User: The target is the bacterial S4 domain-containing protein YaaA: MKFRLQTEHITLAQLLKACDVVQSGGEAKEYLNSVEVLVNGEPDQRRGRKIRQKDVVETNGIRIEIE

The starting minibinder is: SEEELKEEAEKVINFLEIAEDFIQKNYAKLDPKIANILLAAIGEFRQVFFDIADDGKDPEKAERVLNSKEFAELMEILYRLMYQ

Structure prediction before any mutation:
């Protein structure tokens, strides 16, 4: 799927919520503690990881390309 | 203690998320200058609390922010905006 970024960046937690992977920031915290998330092919579990244009996030069989 | 600071940071993170959601949901009803300033401030403070809550990073900075007038004013503004 593709996600169009309207700002310079958003956080990984915000991305997961915006893409309906989770429904809240609290759920994002729990998700990141239990489900692998790759940012540009590398694991990242930080809610505050900044996500920018051209980043690729992969989790739970979903590939999110940041535009 | 660091544990107490992490717990407090988590509570702040949760409130800031609720406030951000409220502002975004009601954006059309708000002055865009004010809404954008509040959203920017939320983002900056949330990062400080993410750093301590998730990584144990910069506890001294987190305590300074928790005791700062700028943070207290933001929290008061957000509370009044949401619950007036």
């Amino acid at each position: 799927m593709k996600f169009r970024l309207q700002t310079e960046h958003i956080t990984l937690a915000q991305l997961l919520k915006a893409c309906d992977v989770v429904q809240s920031g609290g759920e994002a915290k729990e998700y990141l503690n239990s489900v692998e998330v790759l940012v540009n092919g590398e694991p990242d579990q930080r809610r505050g990881r900044k996500i920018r244009q051209k980043d690729v996030v992969e989790t739970n069989g979903i590939r999110i390309e940041i535009e | 203690s660091e544990e107490e600071l992490k717990e407090e940071a988590e509570k702040v993170i949760n409130f800031l998320e609720i406030a951000e959601d409220f502002i975004q949901k009601n954006y059309a009803k708000l002055d865009p200058k004010i809404a954008n300033i509040l959203l920017a401030a939320i983002g900056e403070f949330r990062q400080v609390f993410f750093d301590i809550a998730d990584d144990g990073k910069d506890p001294e900075k987190a305590e300074r922010v928790l005791n700062s007038k700028e943070f207290a004013e933001l929290m008061e503004i957000l509370y009044r905006l949401m619950y007036q």

Expert: Every structure and effect described here comes from a computed prediction of the interface, not from measurement.

User: What does threonine in place of the binder's Gly43 do?

Expert: The starting design has no reliable placement on the target, so none of its residues has definite contacts. This change in helix 2 is expected to make little difference and is dropped. Thr43 lies against the target's His9, Ile10 and Gln14 and hydrogen-bonds to Gln14, without evident benefit.

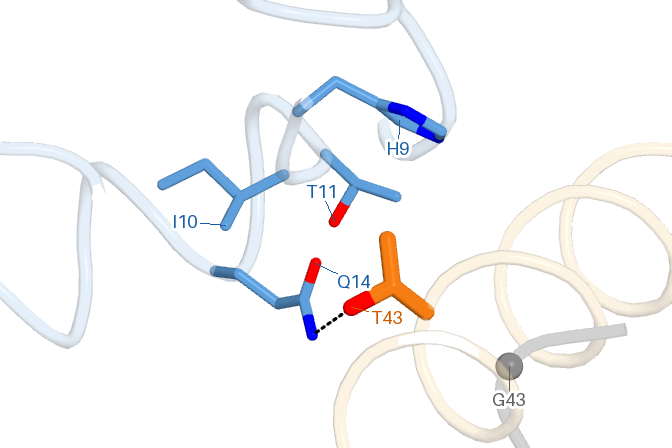
Threonine in place of Gly43 near His9, Ile10, Thr11 and Gln14, with the old residue gray, the new orange and the target's residues blue. Only one of the repeated predictions is pictured each time, with dashes for its possible hydrogen bonds; the text counts only contacts that most of the models share.

User: What about lysine in place of Ile13, with asparagine in place of both Arg46 and Gln47?

Expert: Together they are expected to hurt. The binder's placement stays uncertain, so contacts cannot explain why.

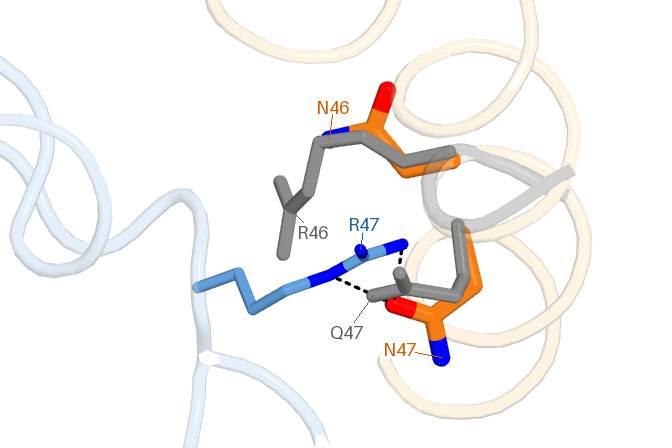
Asparagines in place of Arg46 and Gln47 near target Arg47, with the old binder overlaid on the new pose.

User: Tryptophan in place of Ala53?

Expert: This is also expected to hurt relative to the start, with no dependable interface to interpret.

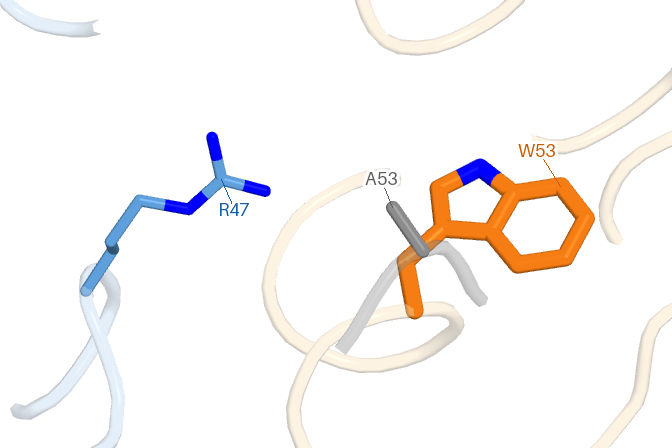
Tryptophan in place of Ala53 near target Arg47.

User: Glutamine in place of Asp54?

Expert: The prediction is that it hurts. Losing a negative charge may matter, but the docking is too uncertain to tell.

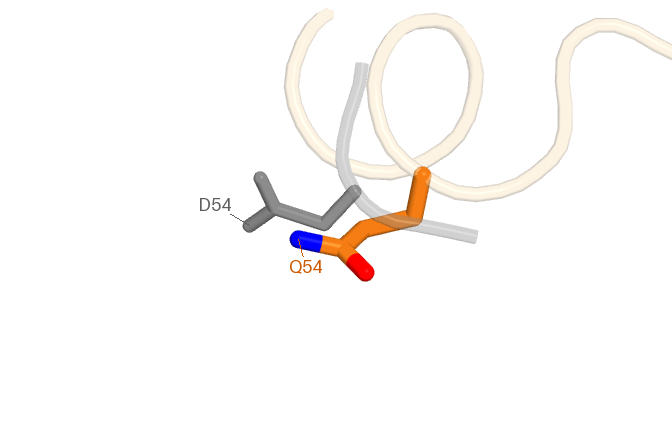
Glutamine in place of Asp54, with the old binder overlaid on the new pose.

User: Leucine in place of Phe50?

Expert: No real effect is expected, so the start remains the best design so far. Leu50 rests against target Arg47, apparently too little to matter.

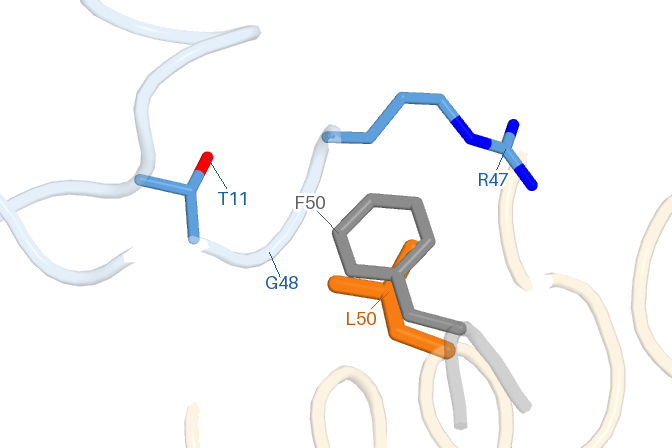
Leucine in place of Phe50 near target Thr11, Arg47 and Gly48.

User: Aspartate in place of Glu20, tyrosine in place of Phe50 and threonine in place of Asp55?

Expert: The set is expected to be neutral and is not kept. The binder still finds no clear position.

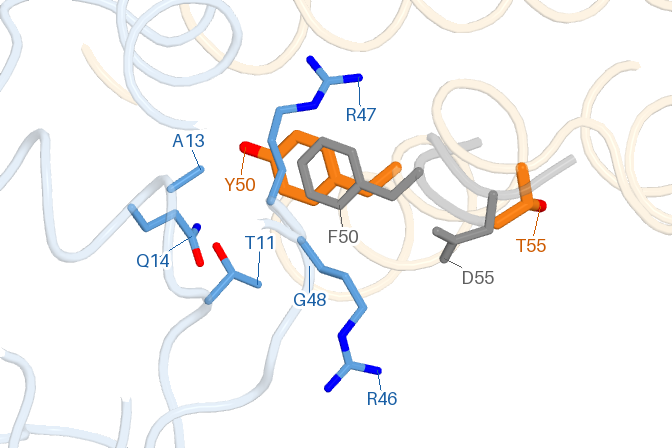
Tyrosine in place of Phe50 and threonine in place of Asp55, near target Thr11, Arg46, Arg47 and Gly48.

User: And tyrosine in place of Phe50 alone?

Expert: That is expected to help, giving the best design so far. Tyr50 settles against the target's Thr11, Arg47 and Gly48. Its ring probably covers this loop surface while its hydroxyl suits the polar surroundings. The previous design's other two changes apparently cancel the benefit.

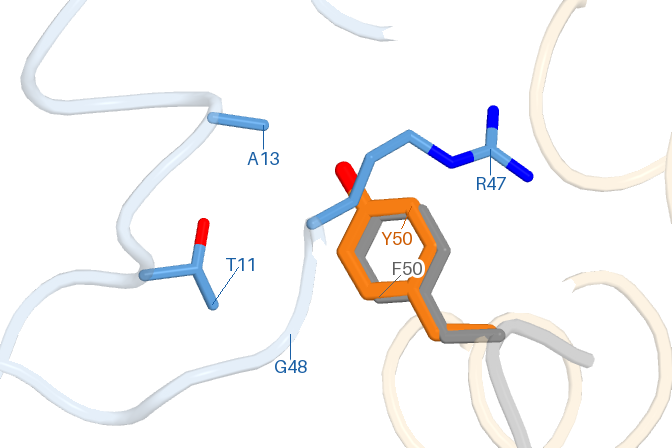
Tyrosine in place of Phe50 near target Thr11, Ala13, Arg47 and Gly48.

User: From there, histidine in place of Glu17, with glutamate in place of both Tyr50 and Asp54?

Expert: Glu17, in helix 1, forms a salt bridge with target Lys17 and a hydrogen bond to target Gly25's backbone. Tyr50 covers the loop surface, and Asp54 pairs with target Arg47. Replacing all three is expected to hurt badly. The binder loses its defined placement, plausibly through losing the ring, though no change is isolated.

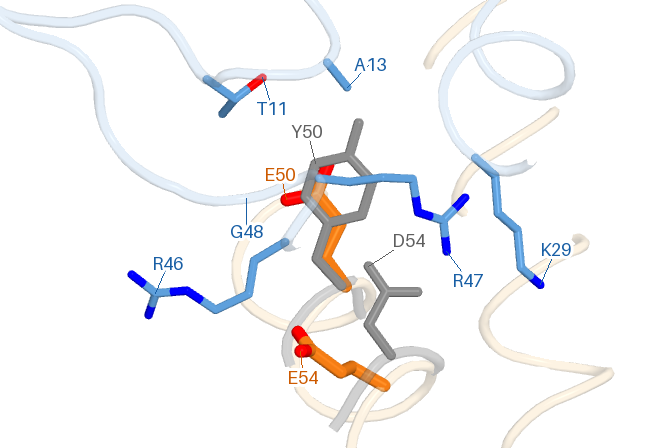
Glutamates in place of Tyr50 and Asp54, overlaid on the earlier pose near target Thr11, Arg47 and Gly48.

User: Threonine in place of Gly43, now with Tyr50 present?

Expert: Gly43 has no consistent partner. Here threonine is expected to hurt, so glycine stays. Thr43 meets target His9 and Ile10 and hydrogen-bonds to Gln14. Binder Glu17 gains packing against target Lys17, while binder Glu10 loses its packing against target Lys29, perhaps reflecting an unfavorable shift.

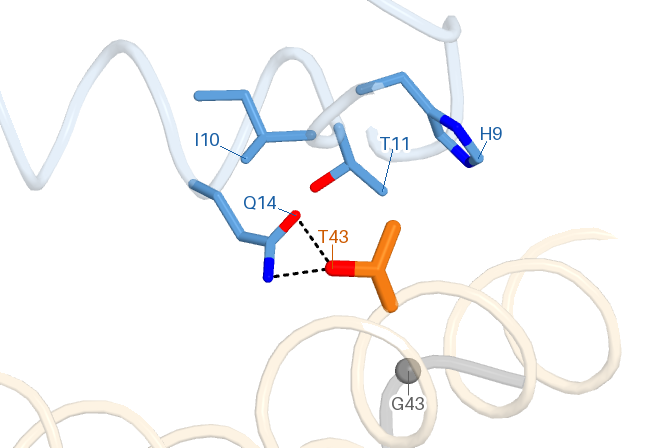
Threonine in place of Gly43 near target His9, Ile10 and Gln14.

User: Aspartate in place of Glu17?

Expert: Glu17 holds target Lys17 and the Gly25 backbone. Shortening it is expected to help greatly, making this the best design so far. Asp17 only grazes the target's Gln14, Lys17, Gly25 and Gly26, but binder Asp54 gains a hydrogen bond to target Arg47's backbone. The shorter side chain may let the binder seat better.

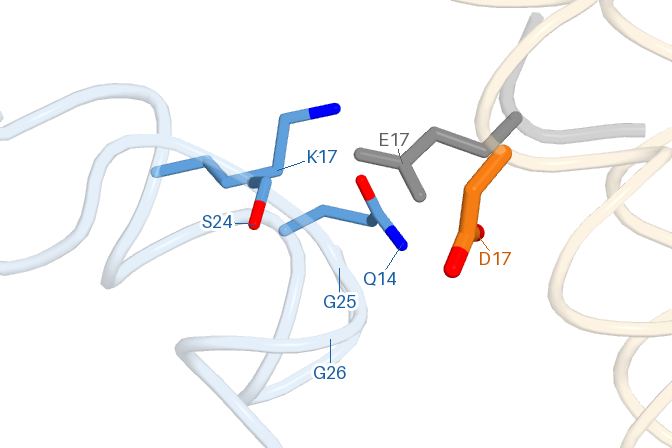
Aspartate in place of Glu17 near target Gln14, Lys17, Gly25 and Gly26.

User: Glutamate in place of Asp21, serine in place of Gln47 and aspartate in place of Ala53?

Expert: Asp21 pairs with target Lys17, Gln47 lies on target Gly48 and hydrogen-bonds to its backbone, and Ala53 brushes target Arg47. The combination is expected to hurt severely. Glu21 has no lasting contact, and Ser47 just reaches target Lys50. Those losses seem to outweigh Asp53's new salt bridges to target Lys29 and Arg47.

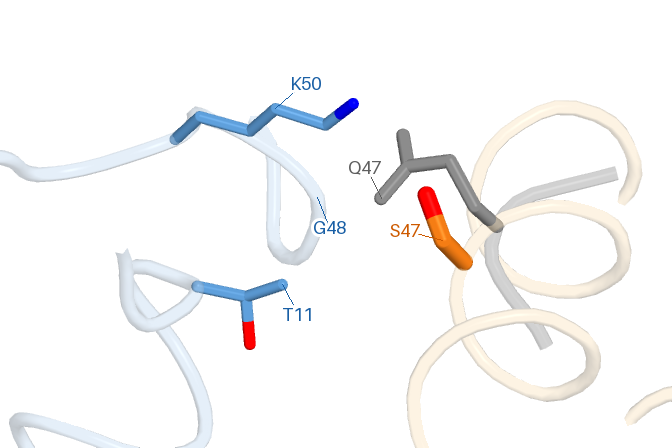
Serine in place of Gln47 near target Thr11, Gly48 and Lys50.

User: Leucine in place of Tyr50?

Expert: Tyr50 covers target Thr11, Arg47 and Gly48, and now hydrogen-bonds to Gln14. Leucine is expected to hurt greatly. The docking becomes uncertain, suggesting that hydrophobic bulk cannot replace a flat ring with a polar tip.

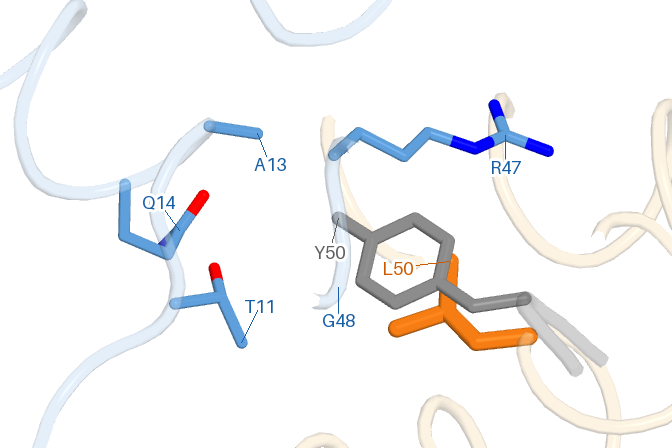
Leucine in place of Tyr50 near target Thr11, Gln14, Arg47 and Gly48.

User: Glutamine in place of Glu7, leucine in place of Phe49 and glutamate in place of Asp55?

Expert: Of these, only Asp55 reaches the target, skimming its Arg46. The changes are expected to neither help nor hurt, and are dropped. Glu55 lies along target Arg46 in a salt bridge, and binder Ile13 meets target Arg47. However, the binder's own Arg46 loses its packing against target Gln14, possibly offsetting the gains.

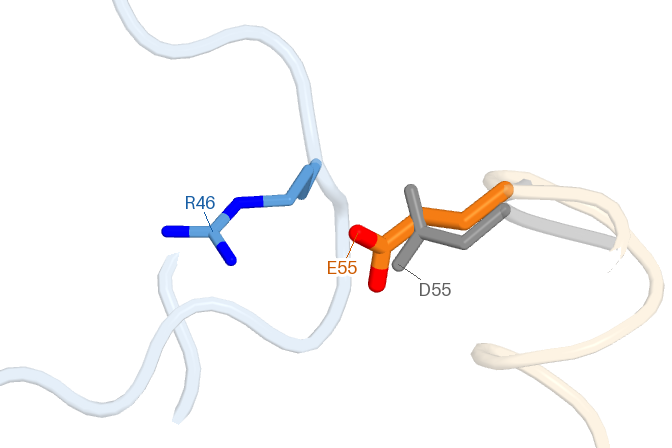
Glutamate in place of Asp55 near target Arg46.

User: Phenylalanine in place of both Asp17 and Tyr50, with valine in place of Ala53?

Expert: Asp17 skims the patch around target Gly25, Tyr50 covers the loop surface, and Ala53 brushes target Arg47. These changes are expected to hurt a great deal. Phe17 presses against target Ala13 and Gly25, Phe50 keeps only target Arg47 and Gly48, and Val53 grazes target Lys29 and Arg47. Binder Ile13 and Glu20 gain contacts, but Gln47 and Asp54 lose their hydrogen bonds to the target's backbone, which may matter more.

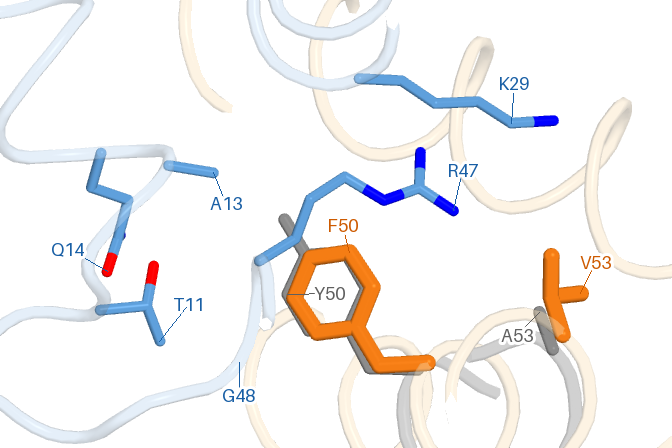
Phenylalanine in place of Tyr50 and valine in place of Ala53, near target Thr11, Lys29, Arg47 and Gly48.

User: Lysine in place of both Glu10 and Ile13, with threonine in place of the binder's Arg46?

Expert: Glu10 forms salt bridges with target Lys29 and Arg47, Ile13 brushes that arginine, and Arg46 leans on target Gln14. The trio is expected to hurt sharply. No reliable placement remains, perhaps because the lysines repel this positive patch.

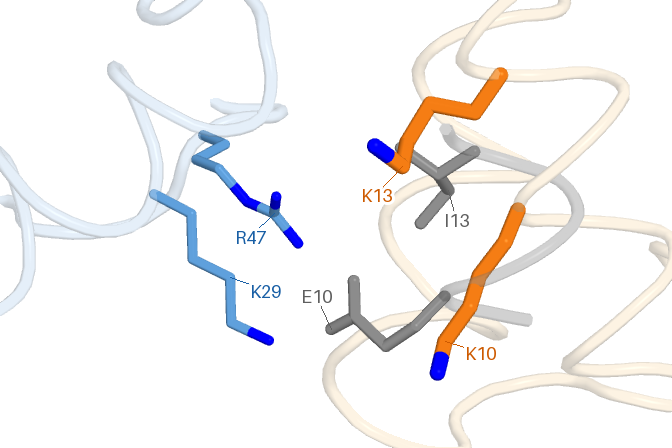
Lysines in place of Glu10 and Ile13 near target Lys29 and Arg47.

User: Histidine in place of Asp17, tyrosine in place of Glu20 and valine in place of Asp55?

Expert: Asp17 lightly meets the target's Gly25 patch, Glu20 pairs with target Lys17, and Asp55 skims target Arg46. Again the changes are expected to hurt greatly. The interface becomes ill-defined, plausibly because three acids facing a basic surface are gone.

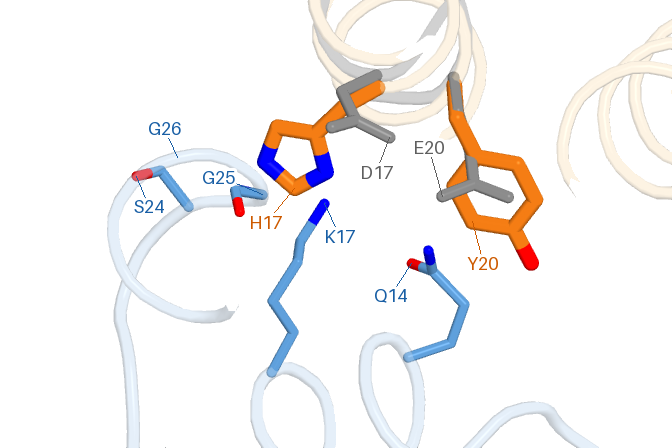
Histidine in place of Asp17 and tyrosine in place of Glu20, overlaid on the earlier pose near target Gln14, Lys17 and Gly25.

User: Lysine in place of Ala40, threonine in place of Gly43 and glutamate in place of Asp55?

Expert: Ala40 and Gly43 have no consistent partners, while Asp55 grazes target Arg46. The set is expected to help, and all three are kept. Lys40 and Thr43 make no lasting target contact, whereas Glu55 lies against target Arg46 in a salt bridge. Its longer reach may contribute, but the same bridge appears in an earlier neutral design, so it cannot take sole credit.

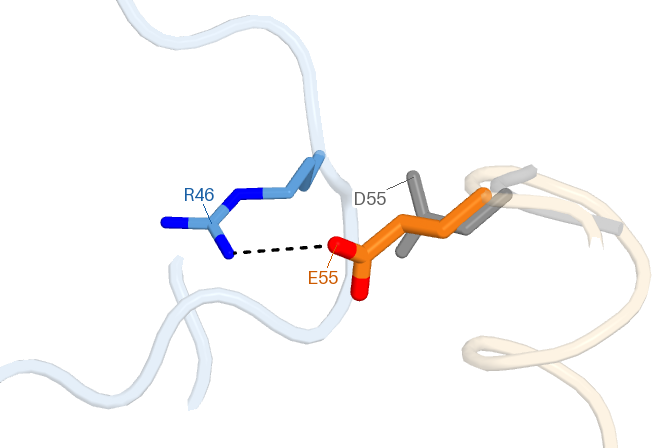
Glutamate in place of Asp55 near target Arg46.

User: Serine in place of Tyr50?

Expert: Tyr50 still covers target Thr11, Arg47 and Gly48. Serine is expected to hurt badly. The binder has no clear position, suggesting that a hydroxyl without the ring is insufficient.

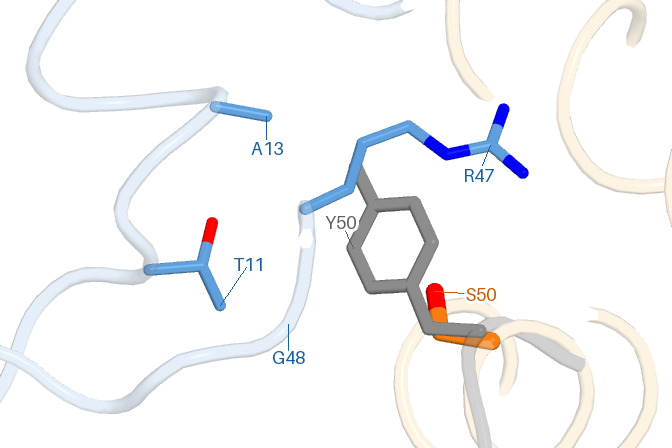
Serine in place of Tyr50, overlaid on the earlier pose near target Thr11, Arg47 and Gly48.

User: Which design is best overall?

Expert: The one carrying Asp17, Lys40, Thr43, Tyr50 and Glu55 is predicted to be far better than the start, with a confidently modelled interface: SEEELKEEAEKVINFLDIAEDFIQKNYAKLDPKIANILLKAITEFRQVFYDIADEGKDPEKAERVLNSKEFAELMEILYRLMYQ

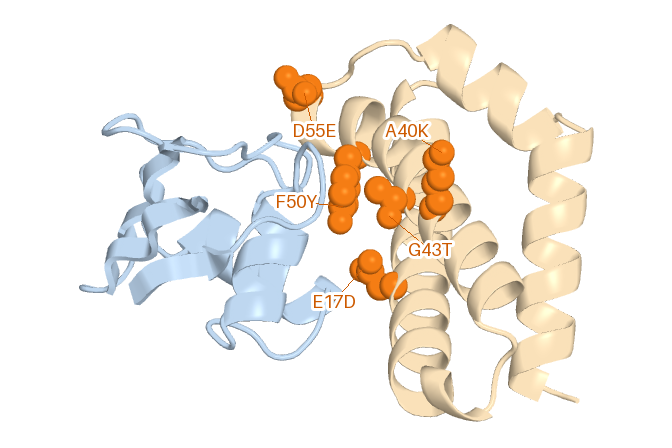
The final complex, with the target pale blue, the binder pale orange and side chains that differ from the start as orange spheres.

User: What does this target want from a binder?

Expert: The predictions favor tyrosine at binder position 50, against target Thr11, Arg47 and Gly48, and a short aspartate at 17, against target Gly25. Around these, they favor binder acids facing the target's basic residues: Glu10 with Lys29 and Arg47, Asp21 with Lys17, Asp54 with Arg47, and Glu55 with Arg46. Binder Gln47 and Asp54 hydrogen-bond to the target's loop backbone, and binder Arg46 rests on target Gln14.

They disfavor replacing Tyr50 or lengthening the side chain at 17. Judging from combined changes, they also disfavor lysines at 10 and 13, shortening Gln47 and stripping acids from the interface.